A proline flanked by two arginines, in a loop of a family 2 glycosyl transferase from Actinomycetes, was the landmark of the site for this 67-residue minibinder. All the structures were computer models, and the effects on binding were predicted from them rather than measured.

Target sequence: MSSPEISVCMAAYNGARYIGEQLRSILDQLGPDDEVVVVDDASKDATADVVEAVGDPRVRLLRAPANRGYVRTFEAAIQAARGRFVFLADQDDVWRAGRVTAMRAALEDRAVVATNLATLGRGGTLTGPFGQPDWHLRAADSDRPWRNVLGILAGNRPYYGCAMAVRRDALTVALPFPAYLNESHDLWLALVGNLSHSMRHLELRSIERRLHGENQTPNRPRGPLAVLRSRLLLLRAIATLLVRRRRLRTAG

Starting binder: FFLTPFDPPPSSESWKTKKEIEEEDKIYRLYFKKDGSINIENFKKLMKIFKKLNKIFFKLFLKKLKL

Backbone model:
């Protein structure tokens, strides 16, 4: 049996309401040999039953024995993936037409690809951390990795994991996720791409992100202590990746 | 200016407890009015705090890069 070209990695937890629609939007863009790896993080609703009911042989459901959170759930999905290209998916978005075609083409040249998103139902755009309208990743910044890393540290780069994909060779650096990584798996992958000079920003909005609650914006402010902890985590992630890259160079 | 009050991206709502969502909503209301516009007075206070944090963060940032 040949390995799939594309693996879609989805973390699922209590997503029964939306996961069926999301899986359909994904499967419509995949070839017959591609796969969707869904890791169910010990959901308490019918999430696993909805995934099984899809009945598509390209869908692989893995059930975690206990809830470990979305970072470990994505790590498990990525570790189980077989494809040359690994796309990340949230359980409750909708993939827009053209996502797979555009991102796959970019992954021939770059090891990590990030796209933009739109909001489901309103068709709106993101508002940036200083109130700037239409906050998004710019294609021109693909070749400015230092600016992107500083932007990540400042909270001023909208890298969403659900809008990202990686080529398998990036996983030799990215896996395992460090034990301390309890949030921001997407920024971890964005750092992998930028520190290796292999990040591609595509300006297309490849998904429609579902908004929940009353706030009607996909980003939320955090308190100062949480921001400081996040930035220290990201500094530690940079240091980890620099060490990993050095080891790979000397092992070669 | 290095640190801002925002972190993209947020975790999925399904992994958040009701208590976590309520706490985030309280923080949101400190800095934004119901119409989504910034509460200017509270935002100015926040920016003073982040200016102080940026000094600390640069010291830690330089130390971490020596790894």

That proline, the target's P221, was surrounded by the binder's F6, I27, Y28, Y31 and F32. The binder's N-terminal loop stretched from the target's L153 to a pocket around D41 and Y70, and its second helix lay along the target's P224, V227 and L235. This design was the first reference, and each variant was built on and compared with the best design so far.

The first variant changed L to D at position 3 and F to L at position 6. L3 had rested on the target's V227 and R231, and F6 on P129 and P221. It ranked worse, and the binder could not be placed reliably. A carboxylate beside valine or the loss of a ring between two prolines could each have been responsible.

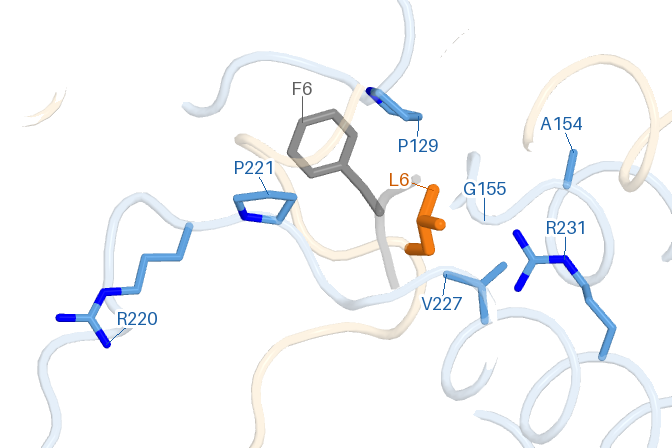
F to L at position 6 near the target's P129 and P221, with the old side chain gray, the new one orange and target residues blue. Only one of the repeated predictions is pictured each time, with dashes for its possible hydrogen bonds; the description keeps to bonds found in a majority of the models.

Next came T to I at position 4, where threonine had touched the target's F130 and hydrogen-bonded to the backbone of A154. Predicted binding was essentially unchanged, and threonine stayed. Isoleucine met the target's F130, A154 and N156, while its backbone bonded to A154 and R231, perhaps compensating for the missing hydroxyl.

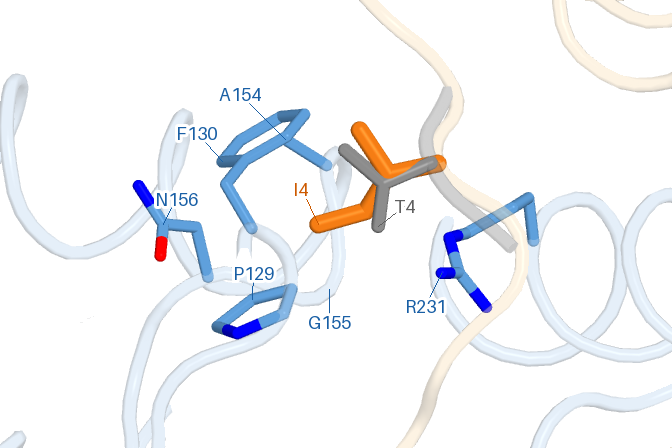
T to I at position 4, with the target's F130, A154 and N156.

In the second helix, F to M at position 50 replaced a ring lying on the target's P224 and V227. The variant ranked about level with the reference and was not kept. Methionine reached only V227, though the binder's loop picked up contacts elsewhere. A flexible hydrophobic side chain apparently sufficed here.

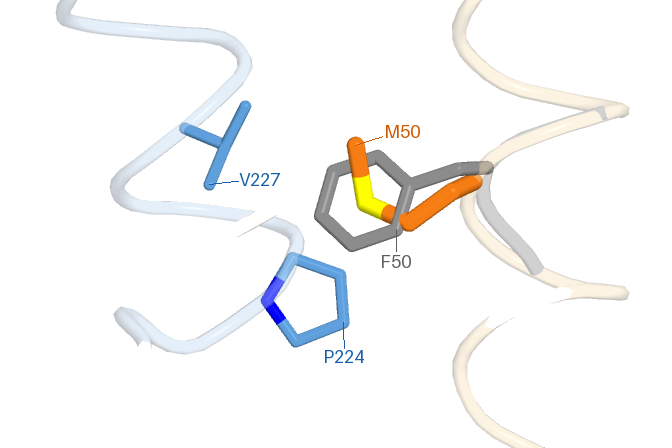
F to M at position 50, beside the target's P224 and V227.

D to A at position 7 was paired with Y to A at position 28. D7 had formed salt bridges with the target's R222 and R231, and Y28 had leaned on N215 and P221. The ranking hardly moved, so the reference stood. Both alanines only grazed the target, and the contacts do not explain why losing so much cost so little.

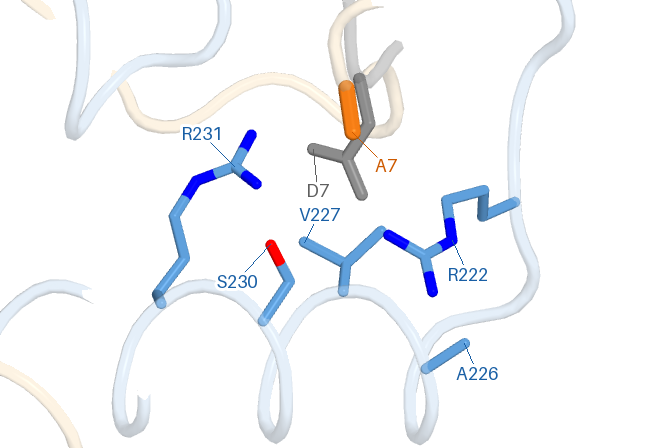
D to A at position 7, with the target's R222 and R231.

E to N at position 13 removed a glutamate that lay against the target's H212 and paired with R220. Predicted binding stayed much the same, and the replacement was not adopted. Asparagine merely brushed the target's N215, suggesting that this salt bridge had contributed little.

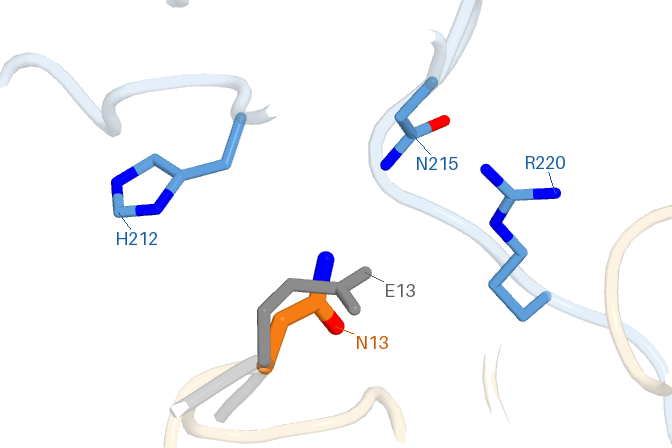
E to N at position 13, among the target's H212, N215 and R220.

Another variant combined W to V at position 15 with L to W at position 46. W15 had occupied the pocket formed by the target's A11, A12, Y13, D41, G69 and Y70, hydrogen-bonding to D41, while L46 had scarcely reached P224. Predicted binding was reduced, and no dependable model of the complex emerged. Valine may have left the pocket underfilled, or the new tryptophan may have crowded the helix contact.

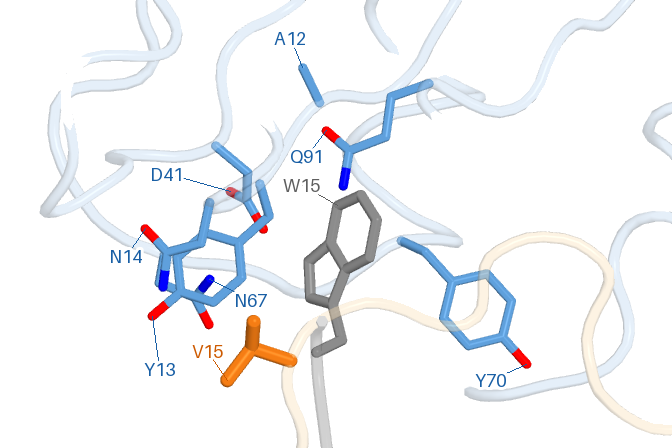
W to V at position 15, with the target's Y13, D41 and Y70.

W to Y at position 15, made alone, put a different ring in the tryptophan's place by the target's D41 and Y70. This ranked better and became the reference. Tyrosine kept the pocket contacts and hydrogen-bonded to the target's T73 as well as D41, while the binder's S12 gained contacts with the target's D90 and D92. The pocket seemed to suit an aromatic ring tipped with a hydroxyl, which can both donate and accept hydrogen bonds.

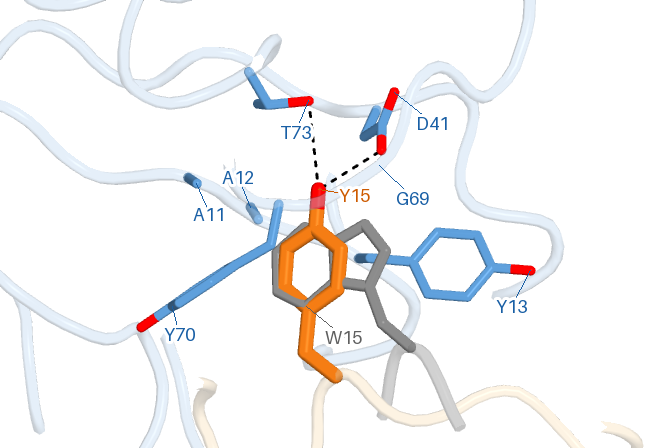
W to Y at position 15, with the target's D41, Y70 and T73.

On that background came S to H at position 12 and L to I at position 46. S12 had touched the target's Y70 and D90 and hydrogen-bonded to Y70 and D92, and L46 now sat on P224. Predicted binding improved, and both replacements were carried forward. Histidine lay against the target's Y70 without serine's hydrogen bonds, and isoleucine stayed on P224. Better packing at either position is plausible, but neither was tested alone.

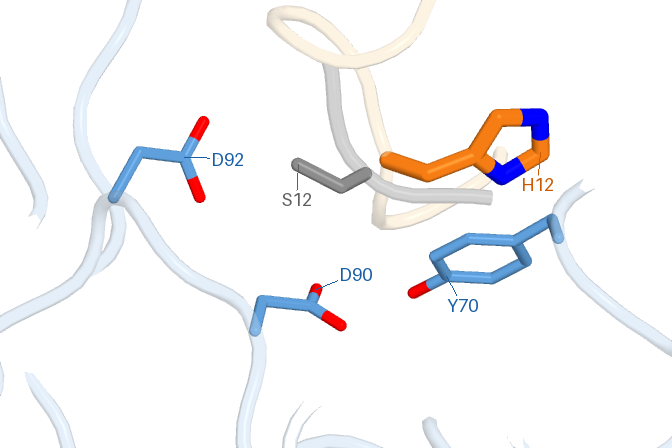
S to H at position 12, near the target's Y70, D90 and D92.

P to Y at position 9 altered a proline that, in this reference, rested on the target's P218 and N219. The variant ranked worse. Tyrosine reached the target's G155, L187, R231 and L234 and bonded to the backbones of I152 and R157, but the binder's P10 and S11 lost hydrogen bonds to the target's R209 and D90. Proline's rigidity had probably helped hold its neighbors in place.

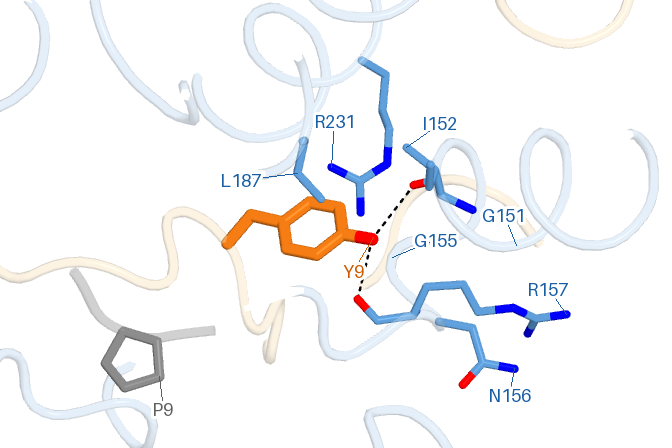
P to Y at position 9, with the old binder laid onto the new pose near the target's I152, R157 and L187.

Three replacements then came together: F to Y at position 6, E to R at position 24 and I to V at position 27. F6 had contacted the target's P129 and P221, E24 had formed a salt bridge with R220, and I27 had touched R222. Predicted binding fell sharply. Tyrosine and valine kept the old partners, but the new arginine lay against the target's R220. Charge repulsion is the likeliest cause, although the other replacements may have contributed.

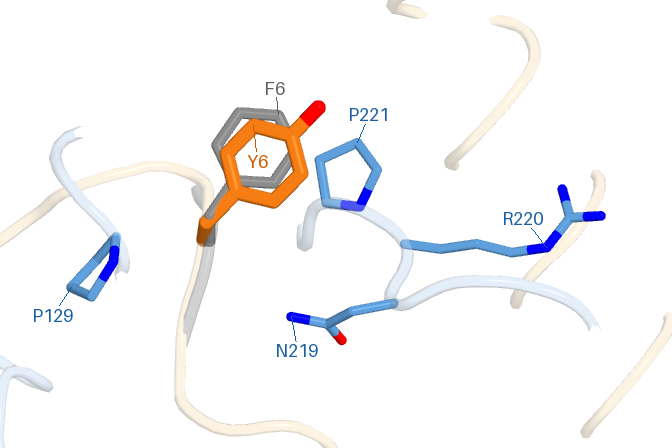
F to Y at position 6, with the target's P129, R220 and P221.

T to S at position 4, F to E at position 6 and I to L at position 27 were also combined. T4 had touched the target's F130, F6 its P129 and P221, and I27 its R222. This ranked far worse, leaving the binder's placement uncertain. Putting a charge between the two prolines was the most drastic change chemically, so it is the main suspect, though an unproven one.

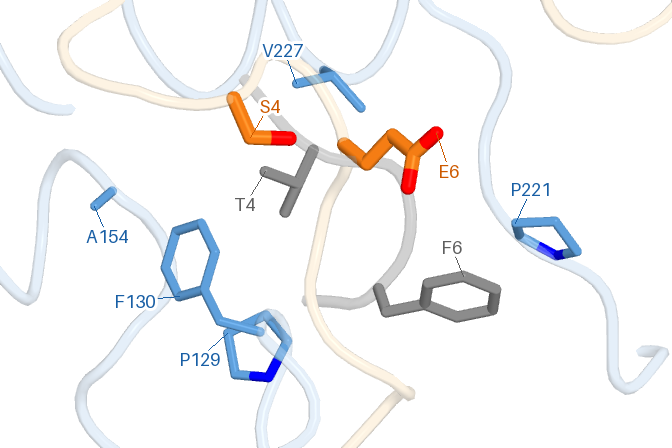
T to S at position 4 and F to E at position 6, near the target's P129, F130 and P221.

E to I at position 13 was tried with E to R at position 24. The first glutamate had lain on the target's H212, and the second had paired with R220. Predicted binding was reduced. Isoleucine shifted to the target's N215, and arginine again faced R220. Since position 13 had earlier tolerated losing its charge, the reversal at position 24 seemed the likelier cause.

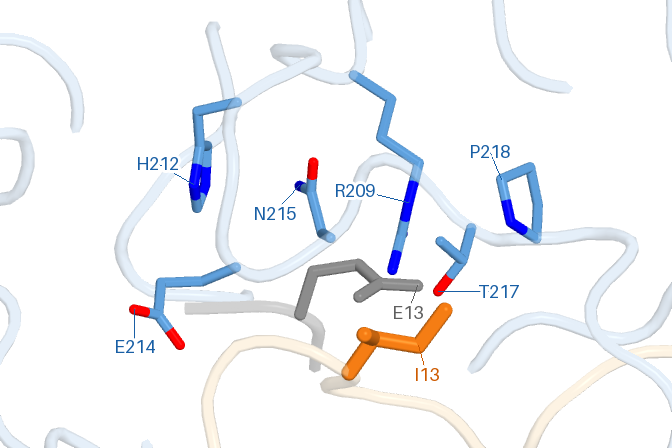
E to I at position 13, with the target's H212 and N215.

D to L at position 7 and F to Y at position 50 changed the aspartate bridging the target's R222 and R231 and the ring on P224 and V227. The pair ranked far worse than the reference. Leucine met the target's R222, V227 and S230, while tyrosine kept the ring's partners. Alanine had been tolerated at position 7, so lost salt bridges alone were a poor explanation. Leucine's bulk, or a hydroxyl on a nonpolar patch, may have mattered more.

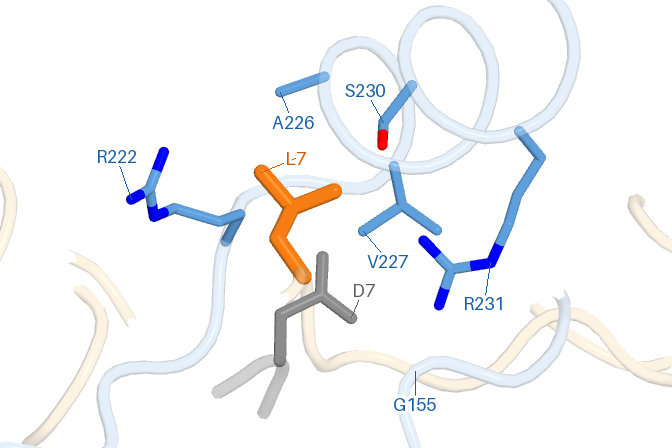
D to L at position 7, among the target's R222, V227, S230 and R231.

The next variant carried F to L at position 1, F to L at position 2 and P to I at position 9. F1 had only skimmed the target, F2 had covered its L153 and A154, and P9 had touched P218 and N219. Predicted binding was greatly reduced. L1 remained peripheral, L2 lost the target's L153, and I9 hardly reached R222. The binder's P10 and S11 lost the same hydrogen bonds as with tyrosine at position 9, again suggesting a structural role for proline.

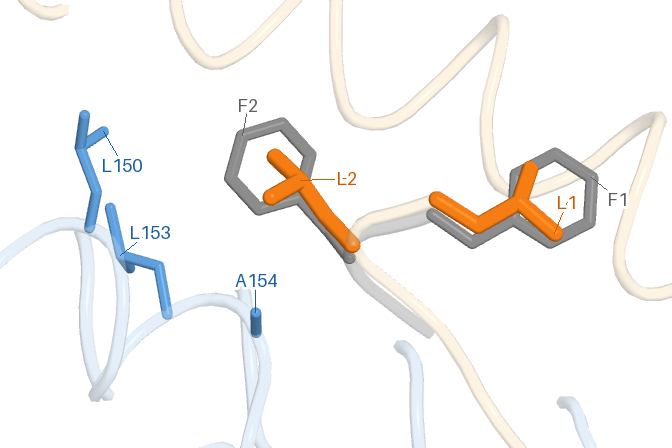
F to L at positions 1 and 2, with the target's L150, L153 and A154.

T to F at position 4 came with S to E at position 11 and K to V at position 64. T4 had touched the target's F130, S11 had bonded to D90 and rested on Y160, and K64 had lacked a consistent partner. This variant ranked better, and all three were kept. Phenylalanine covered the target's P129 and F130, glutamate formed a salt bridge with R209, and valine settled on L235 and A239. Each was a sensible chemical match, but their shares of the gain could not be separated.

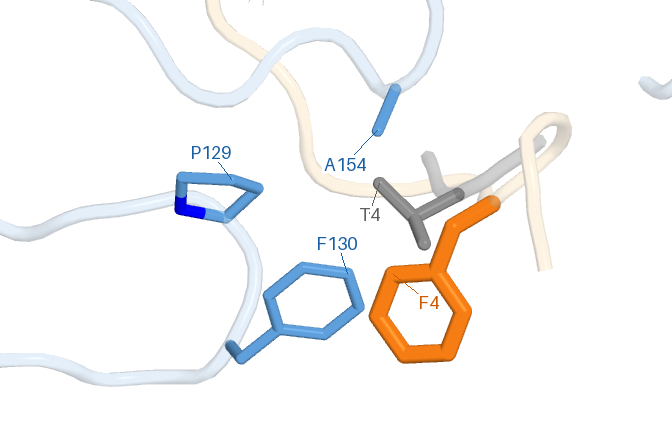
T to F at position 4, with the target's P129, F130 and A154.

That variant was the best overall and ranked far better than the start, from which it differed by F4, E11, H12, Y15, I46 and V64. Its interface was modelled with confidence.

Final binder: FFLFPFDPPPEHESYKTKKEIEEEDKIYRLYFKKDGSINIENFKKIMKIFKKLNKIFFKLFLKVLKL

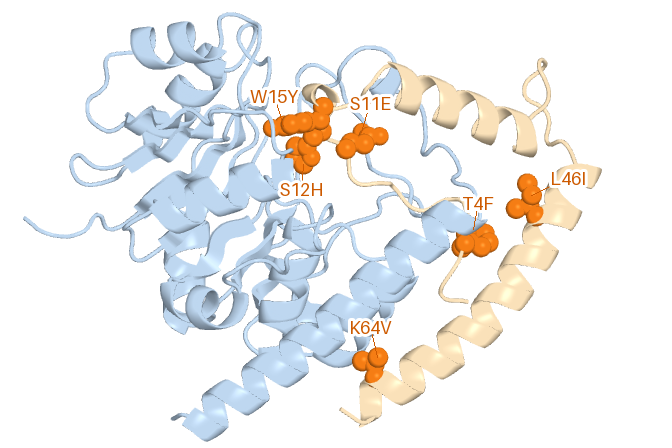
The whole final complex, with the target pale blue, the binder pale orange and side chains that differ from the start as orange spheres.

For this target, the predictions favored tyrosine at binder position 15, in the pocket by the target's D41 and Y70, the only gain traced to a single replacement. They also favored a loop with hydrophobic residues at positions 2, 3 and 4, phenylalanine at 6 between the target's P129 and P221, and proline at 9. Acidic side chains at 11 and 24, near the target's R209 and R220, and histidine at 12 belonged to the best design, although in its model the binder's D25 was the partner of R220. Along the second helix, nonpolar residues at 46, 50, 57, 61 and 64 covered the target from P224 to A239. Salt bridges from positions 7 and 13 appeared dispensable. Mostly on the evidence of combined replacements, the predictions argued against arginine at 24, a charge at 3 or 6, a small side chain at 15, leucine at 7 together with tyrosine at 50, and giving up the proline at 9.